Substitutions in a nanobody against an Aeromonas Hpt domain-containing protein

The target is an Hpt domain-containing protein from Aeromonas: GISWLTLFGDEEVARSMAREYLEANRQDGEDMMLALARQDTQALVETAHRIKGAARMVGQQALATEAAQLEAAARLKQLDRLDELGQTVQALMDAIRGEMELWLDE

The starting nanobody, numbered sequentially along its chain, is: QVQLQESGGGLVQAGGSLRLSCAASGNLSSLNVYGWYRQAPGKEREFVAGIASSGRTSYADSVKGRFTISRDNAKNTVYLQMNSLKPEDTAVYYCAVTDYSGVNGRLIKTYWGQGTQVTVSS

Backbone model:
Amino acid sequence: GISWLTLFGDEEVARSMAREYLEANRQDGEDMMLALARQDTQALVETAHRIKGAARMVGQQALATEAAQLEAAARLKQLDRLDELGQTVQALMDAIRGEMELWLDE
Amino acid sequence: QVQLQESGGGLVQAGGSLRLSCAASGNLSSLNVYGWYRQAPGKEREFVAGIASSGRTSYADSVKGRFTISRDNAKNTVYLQMNSLKPEDTAVYYCAVTDYSGVNGRLIKTYWGQGTQVTVSS
């Protein structure tokens, strides 16, 4: 994965955007996990919405799709689906974070 | 396998303080949340406070401003400082950790301690 370099065109801009995304990714992931622990569906709506937006900005369509599903399930208060959807979102966030960290260390 | 052991409970007069500790042993991924929950007789277990690996926290409205959760990642230990205790805080307090690792999706697992009694007398 180097799709984010192509998106931004300039290497220094892409690296700056990757660093900003990594910080947002860590913060939003923790917010999601705390909201899941509390079963706070409104917090999950807000957090999933941010995850979706950030994913679109860096061209990560699979994450954006899964975050949209989590957002929708939280709005509908489908409590039995939230842990599994949250885990899927977090797994994708982890994979993207790992890939970006390796790229930044080049 | 993860095991949790709470300590620090006891009897305290209203307005007093207690500090609960929960030591975790076993293997957890870096992607986890510790929580404190409580259950009074005849009531359902309720969330009290949670803390992520970075130190980011969440609190039930009933305890905000009175209770503080913290963690020591090097010791795999989470703490609950309880100040300004009220009789309605009387409950068995449980430590829990949920491992949200994406490495194996069907292994989302919450581990629970055995609980520690907190009794607040008027």

All structures and effects on binding described here are computed predictions, not laboratory measurements.

The first mutant combines A52N, S53K and R56N in CDR2 with I108Y in CDR3, and its predicted binding is reduced. Neither it nor its parent, the starting nanobody, can be placed reliably on the target, so no contact explains the loss.

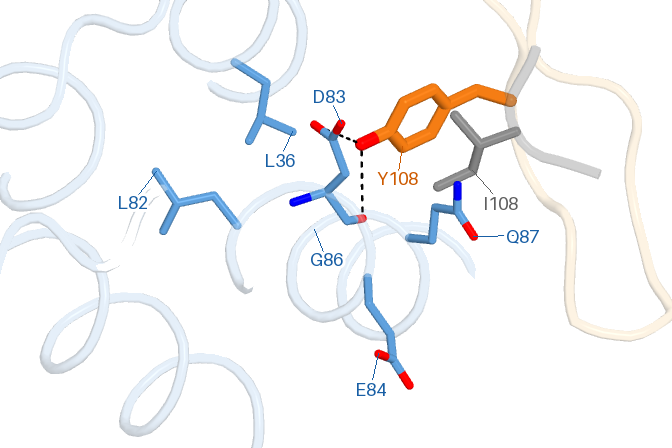
I108Y near target Leu36, Asp83 and Gln87, with the old side chain gray, the new one orange and target residues blue. Throughout, dashed lines are the polar contacts of just the one model drawn; the discussion ignores those that don't recur across predictions.

G50M and A52Y in CDR2, together with Y100F and N104T in CDR3, give a poorer predicted binder. The CDR2 substitutions add considerable bulk, but the binding position remains uncertain and no single change can be blamed.

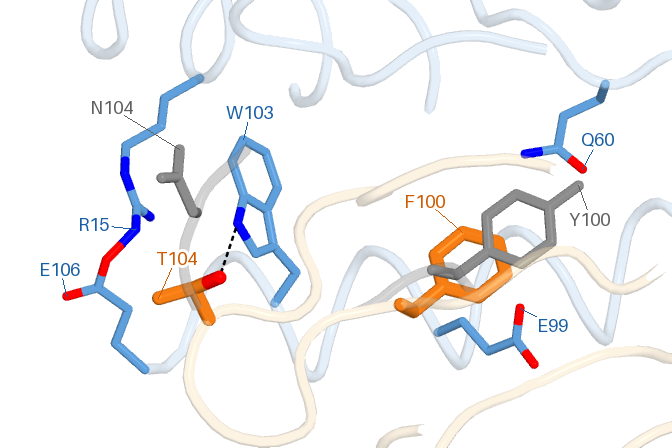
Y100F and N104T in superimposed models, with target Arg15, Gln60 and Trp103.

With I51K alone, the nanobody is expected to be a weaker binder. There are no dependable contacts to compare. This CDR2 position usually faces the core of a nanobody, where a charged lysine may be a poor replacement for isoleucine.

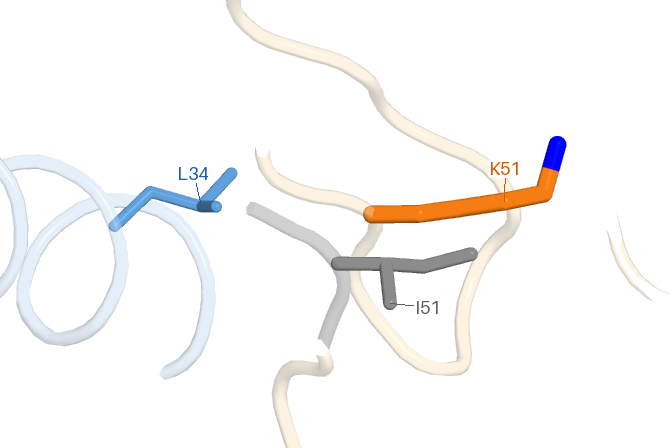
I51K with target Leu34.

Changing a stretch of CDR2 through R56T, T57A, S58K and Y59F brings a predicted loss. The positive charge moves along the strand and several hydroxyl groups are removed or relocated, but the model settles on no interface that would show which matters.

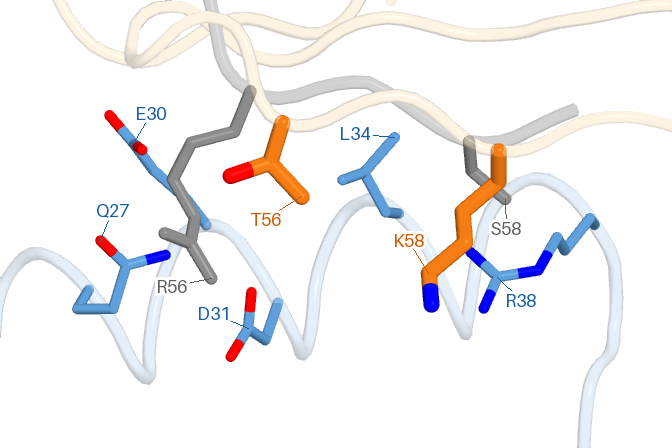
R56T and S58K with target Glu30, Asp31, Leu34 and Arg38.

The next mutant carries V33T in CDR1, G50Y in CDR2, and Y100F and I108F in CDR3. Predicted binding is reduced. The added aromatic surface yields no well-defined complex, and the individual effects cannot be separated.

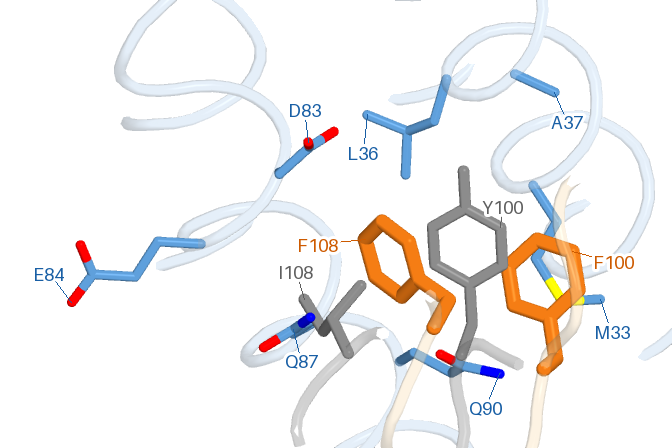
I108F and Y100F with target Met33, Leu36 and Gln87.

S58G makes a poorer predicted binder. Glycine removes a small polar side chain from CDR2 and loosens the backbone, though without a reliable complex either explanation is conjecture.

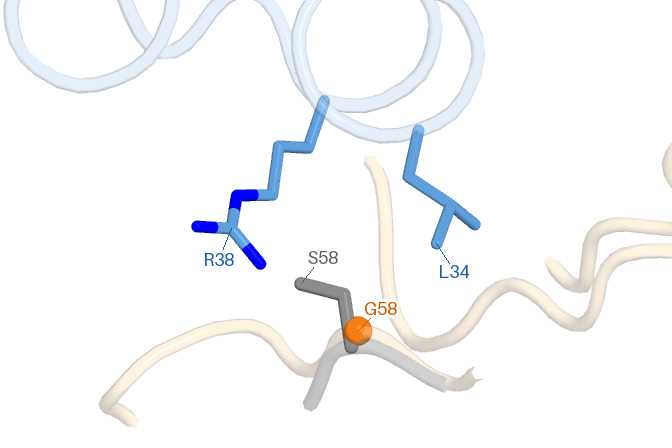
S58G with target Leu34 and Arg38.

R56K and Y59F in CDR2, combined with Y100E and G102D in CDR3, are expected to weaken binding. CDR3 loses an aromatic ring and becomes more acidic, but the docking is again too uncertain to identify a cause.

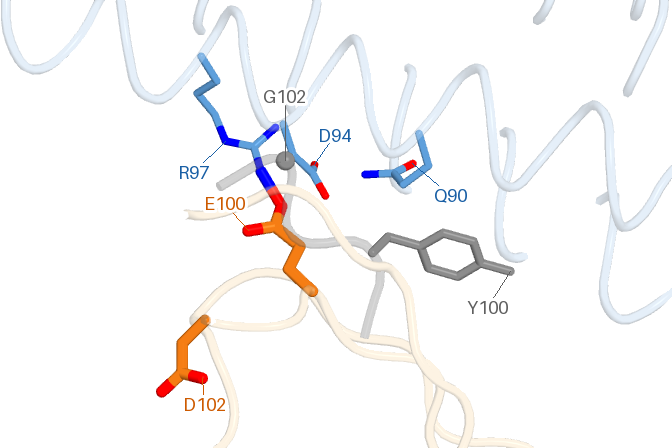
Y100E and G102D in superimposed models, with target Gln90, Asp94 and Arg97.

Y100K on its own also gives a predicted loss. No contacts can be assigned, but the result suggests that a flexible, positively charged chain is a poor substitute for the ring at this CDR3 position.

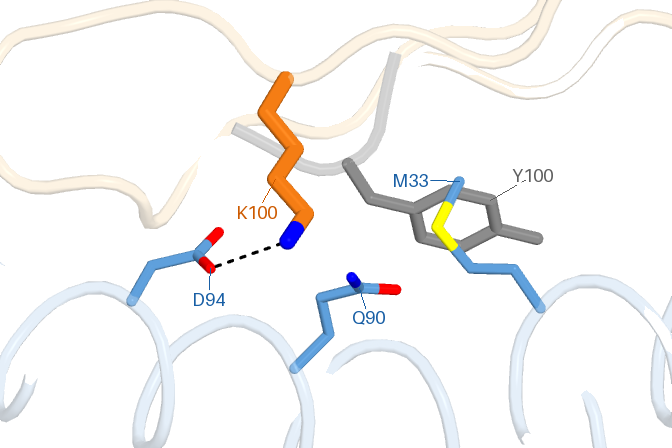
Y100K in superimposed models, with target Met33, Gln90 and Asp94.

G105Q leaves predicted binding essentially unchanged. The new CDR3 glutamine makes no consistent contact with the target, which fits the neutral result. The starting nanobody remains the parent.

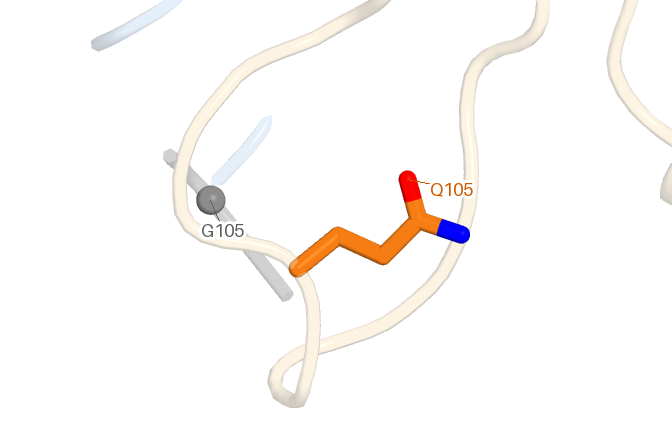
G105Q in superimposed models, with no target residue close enough to be drawn.

With L31P in CDR1, predicted binding is improved. Where the parent has no defined binding position, the mutant rests Pro31 against target Met33 and Gln90. Proline restricts the backbone and offers a compact nonpolar ring, so it may both steady the loop and fit this patch of helix. This mutant becomes the parent.

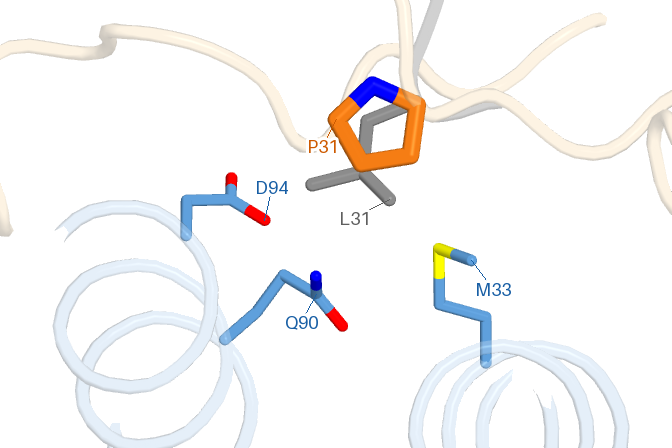
L31P with target Met33, Gln90 and Asp94.

Y100M causes a large predicted loss. In the parent, Tyr100 lies against target Met33, whereas the mutant can no longer be docked with confidence. Methionine is hydrophobic but flexible and narrow, so the site seems to need the broad, rigid face of a ring.

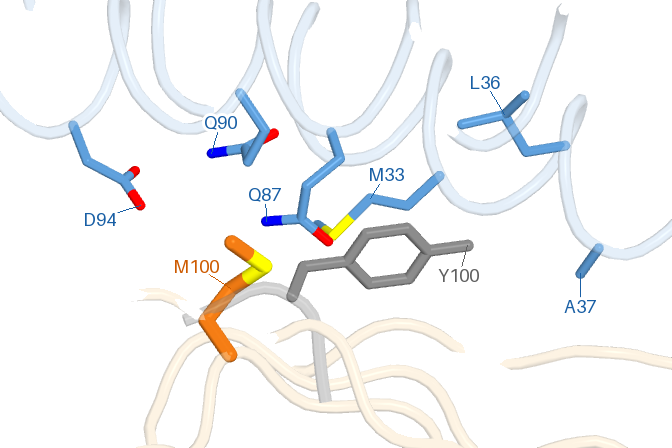
Y100M in superimposed models, with target Met33, Leu36 and Gln87.

The D99G mutant is expected to be a much weaker binder. Asp99 in CDR3 only grazes target Gln87, yet replacing it leaves the whole complex uncertain. So light a contact does not explain the loss. Asp99 may instead shape the loop that presents Tyr100, a job for which flexible glycine is ill suited.

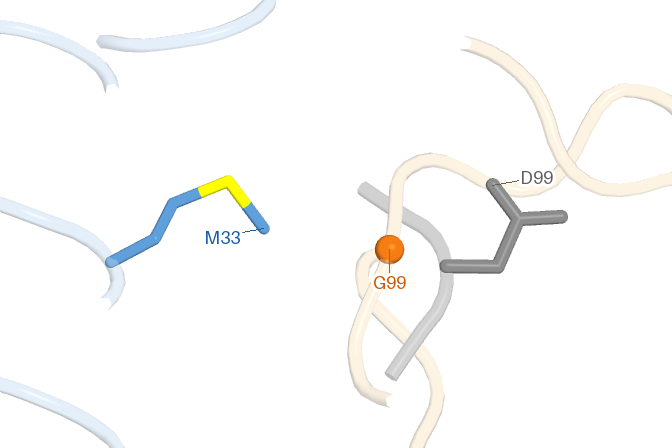
D99G with target Met33.

After Y59R, predicted binding is about the same. Both Tyr59 and Arg59 hydrogen bond to target Arg38 through their backbone, which probably explains why such different side chains are tolerated at the end of CDR2. The parent keeps Tyr59.

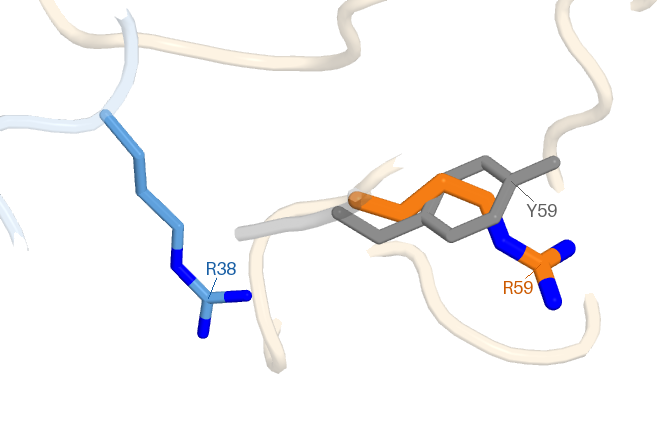
Y59R with target Arg38.

At the adjacent position, S58Y gives a far poorer predicted binder. Ser58 sits against target Leu34 in the parent, and with tyrosine the model finds no reliable arrangement. The ring is probably too large for the space. Since glycine also fares worse in the starting nanobody, the position appears to prefer a small side chain to none.

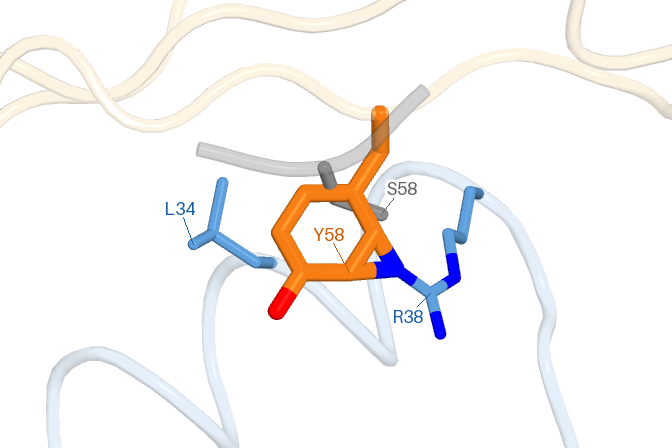
S58Y with target Leu34 and Arg38.

Y100F, now made alone in the Pro31 parent, produces a large predicted gain. Phe100 keeps the contact with target Met33, reaches target Leu36 and forms a backbone hydrogen bond to target Gln90. Removing the hydroxyl plausibly lets the ring settle into a nonpolar site without burying a polar group. Elsewhere, binder Arg56 comes against target Gln27, while binder Phe47 and Ser58 lose their packing with target Ala37 and Leu34, respectively.

The same substitution appears in two earlier mutants with reduced predicted binding, but those lack Pro31 and carry other changes. A combination can therefore hide a useful substitution. The mutant with Pro31 and Phe100 becomes the parent.

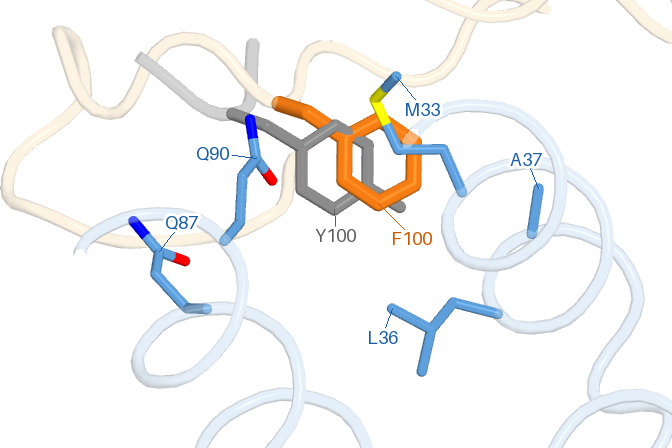
Y100F with target Met33, Leu36 and Gln90.

A52V in CDR2, with T98K, L107S and I108L in CDR3, yields a better predicted binder. Val52 retains alanine's contacts with target Glu30 and Leu34 and extends to target Met33, as a modestly larger nonpolar group might. Lys98 lies against target Ala37, as threonine does, and its long, positively charged side chain adds a salt bridge to target Asp83. Ser107 brushes target Glu84 and Gln87, where leucine brushes only Gln87. Leu108 preserves the packing against target Asp83 and Gln87 and adds a backbone hydrogen bond to Gln87.

The surrounding contacts shift too. Binder Val33 moves from target Leu34 to Ala37, binder Phe47 returns to target Ala37, and binder Pro31 gains packing against target Gln90. Binder Ser54 loses a backbone hydrogen bond to target Glu30, and binder Arg56 no longer packs against target Gln27. The predicted gain belongs to the substitutions as a set, and all are kept.

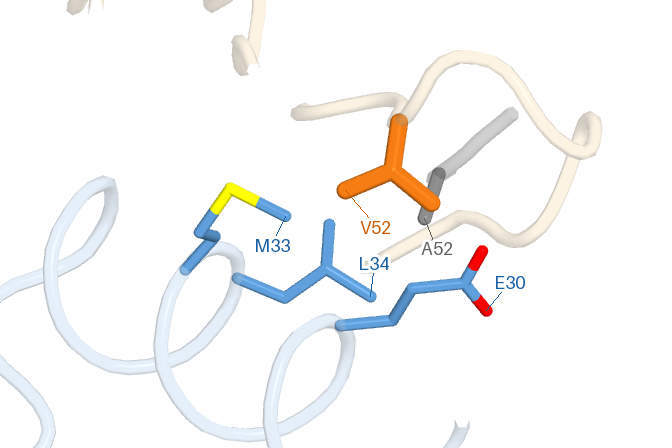
A52V with target Glu30, Met33 and Leu34.

This last mutant is the best design overall, carrying L31P, A52V, T98K, Y100F, L107S and I108L. It has a confidently modelled interface and is expected to be a much stronger binder than the starting nanobody.

Its sequence is: QVQLQESGGGLVQAGGSLRLSCAASGNLSSPNVYGWYRQAPGKEREFVAGIVSSGRTSYADSVKGRFTISRDNAKNTVYLQMNSLKPEDTAVYYCAVKDFSGVNGRSLKTYWGQGTQVTVSS

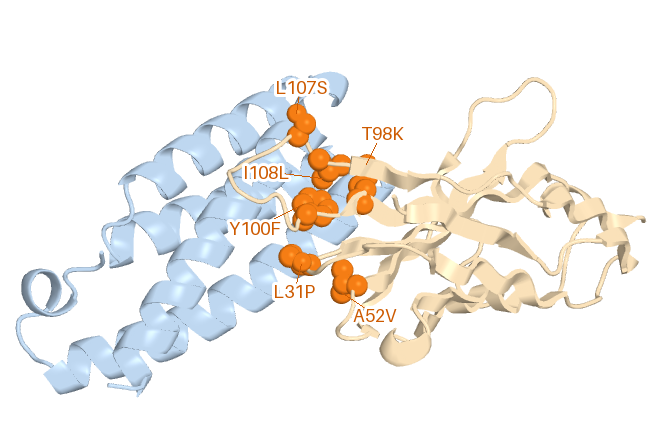
The final complex, with the target pale blue, the binder pale orange and side chains that differ from the start as orange spheres.

On this helical surface, the predictions favor nonpolar packing around target Met33, Leu34, Leu36 and Ala37. The clearest preferences are for proline at binder position 31 and phenylalanine at 100, whose ring also meets target Gly86, Gln87 and Gln90. Compact hydrophobic side chains at binder positions 33 and 52 and the framework aromatics Phe47 and Tyr37 complete this patch, with Tyr37 also hydrogen bonding to the backbone of target Ala37. Binder Leu108 extends the packing to target Asp83 and Gln87.

At the edges, the final model pairs positive side chains with the target's acids: binder Arg56 with Glu30 and Asp31, and binder Lys98 with Asp83, although neither is tested alone. Binder Ser54 and Ser58 supply small hydrogen-bonding groups for target Glu30 and Arg38, respectively, while binder position 59 contributes through its backbone and tolerates arginine. In the binder, the predictions disfavor methionine or lysine at 100, glycine at 99, either tyrosine or glycine at 58, and lysine at 51.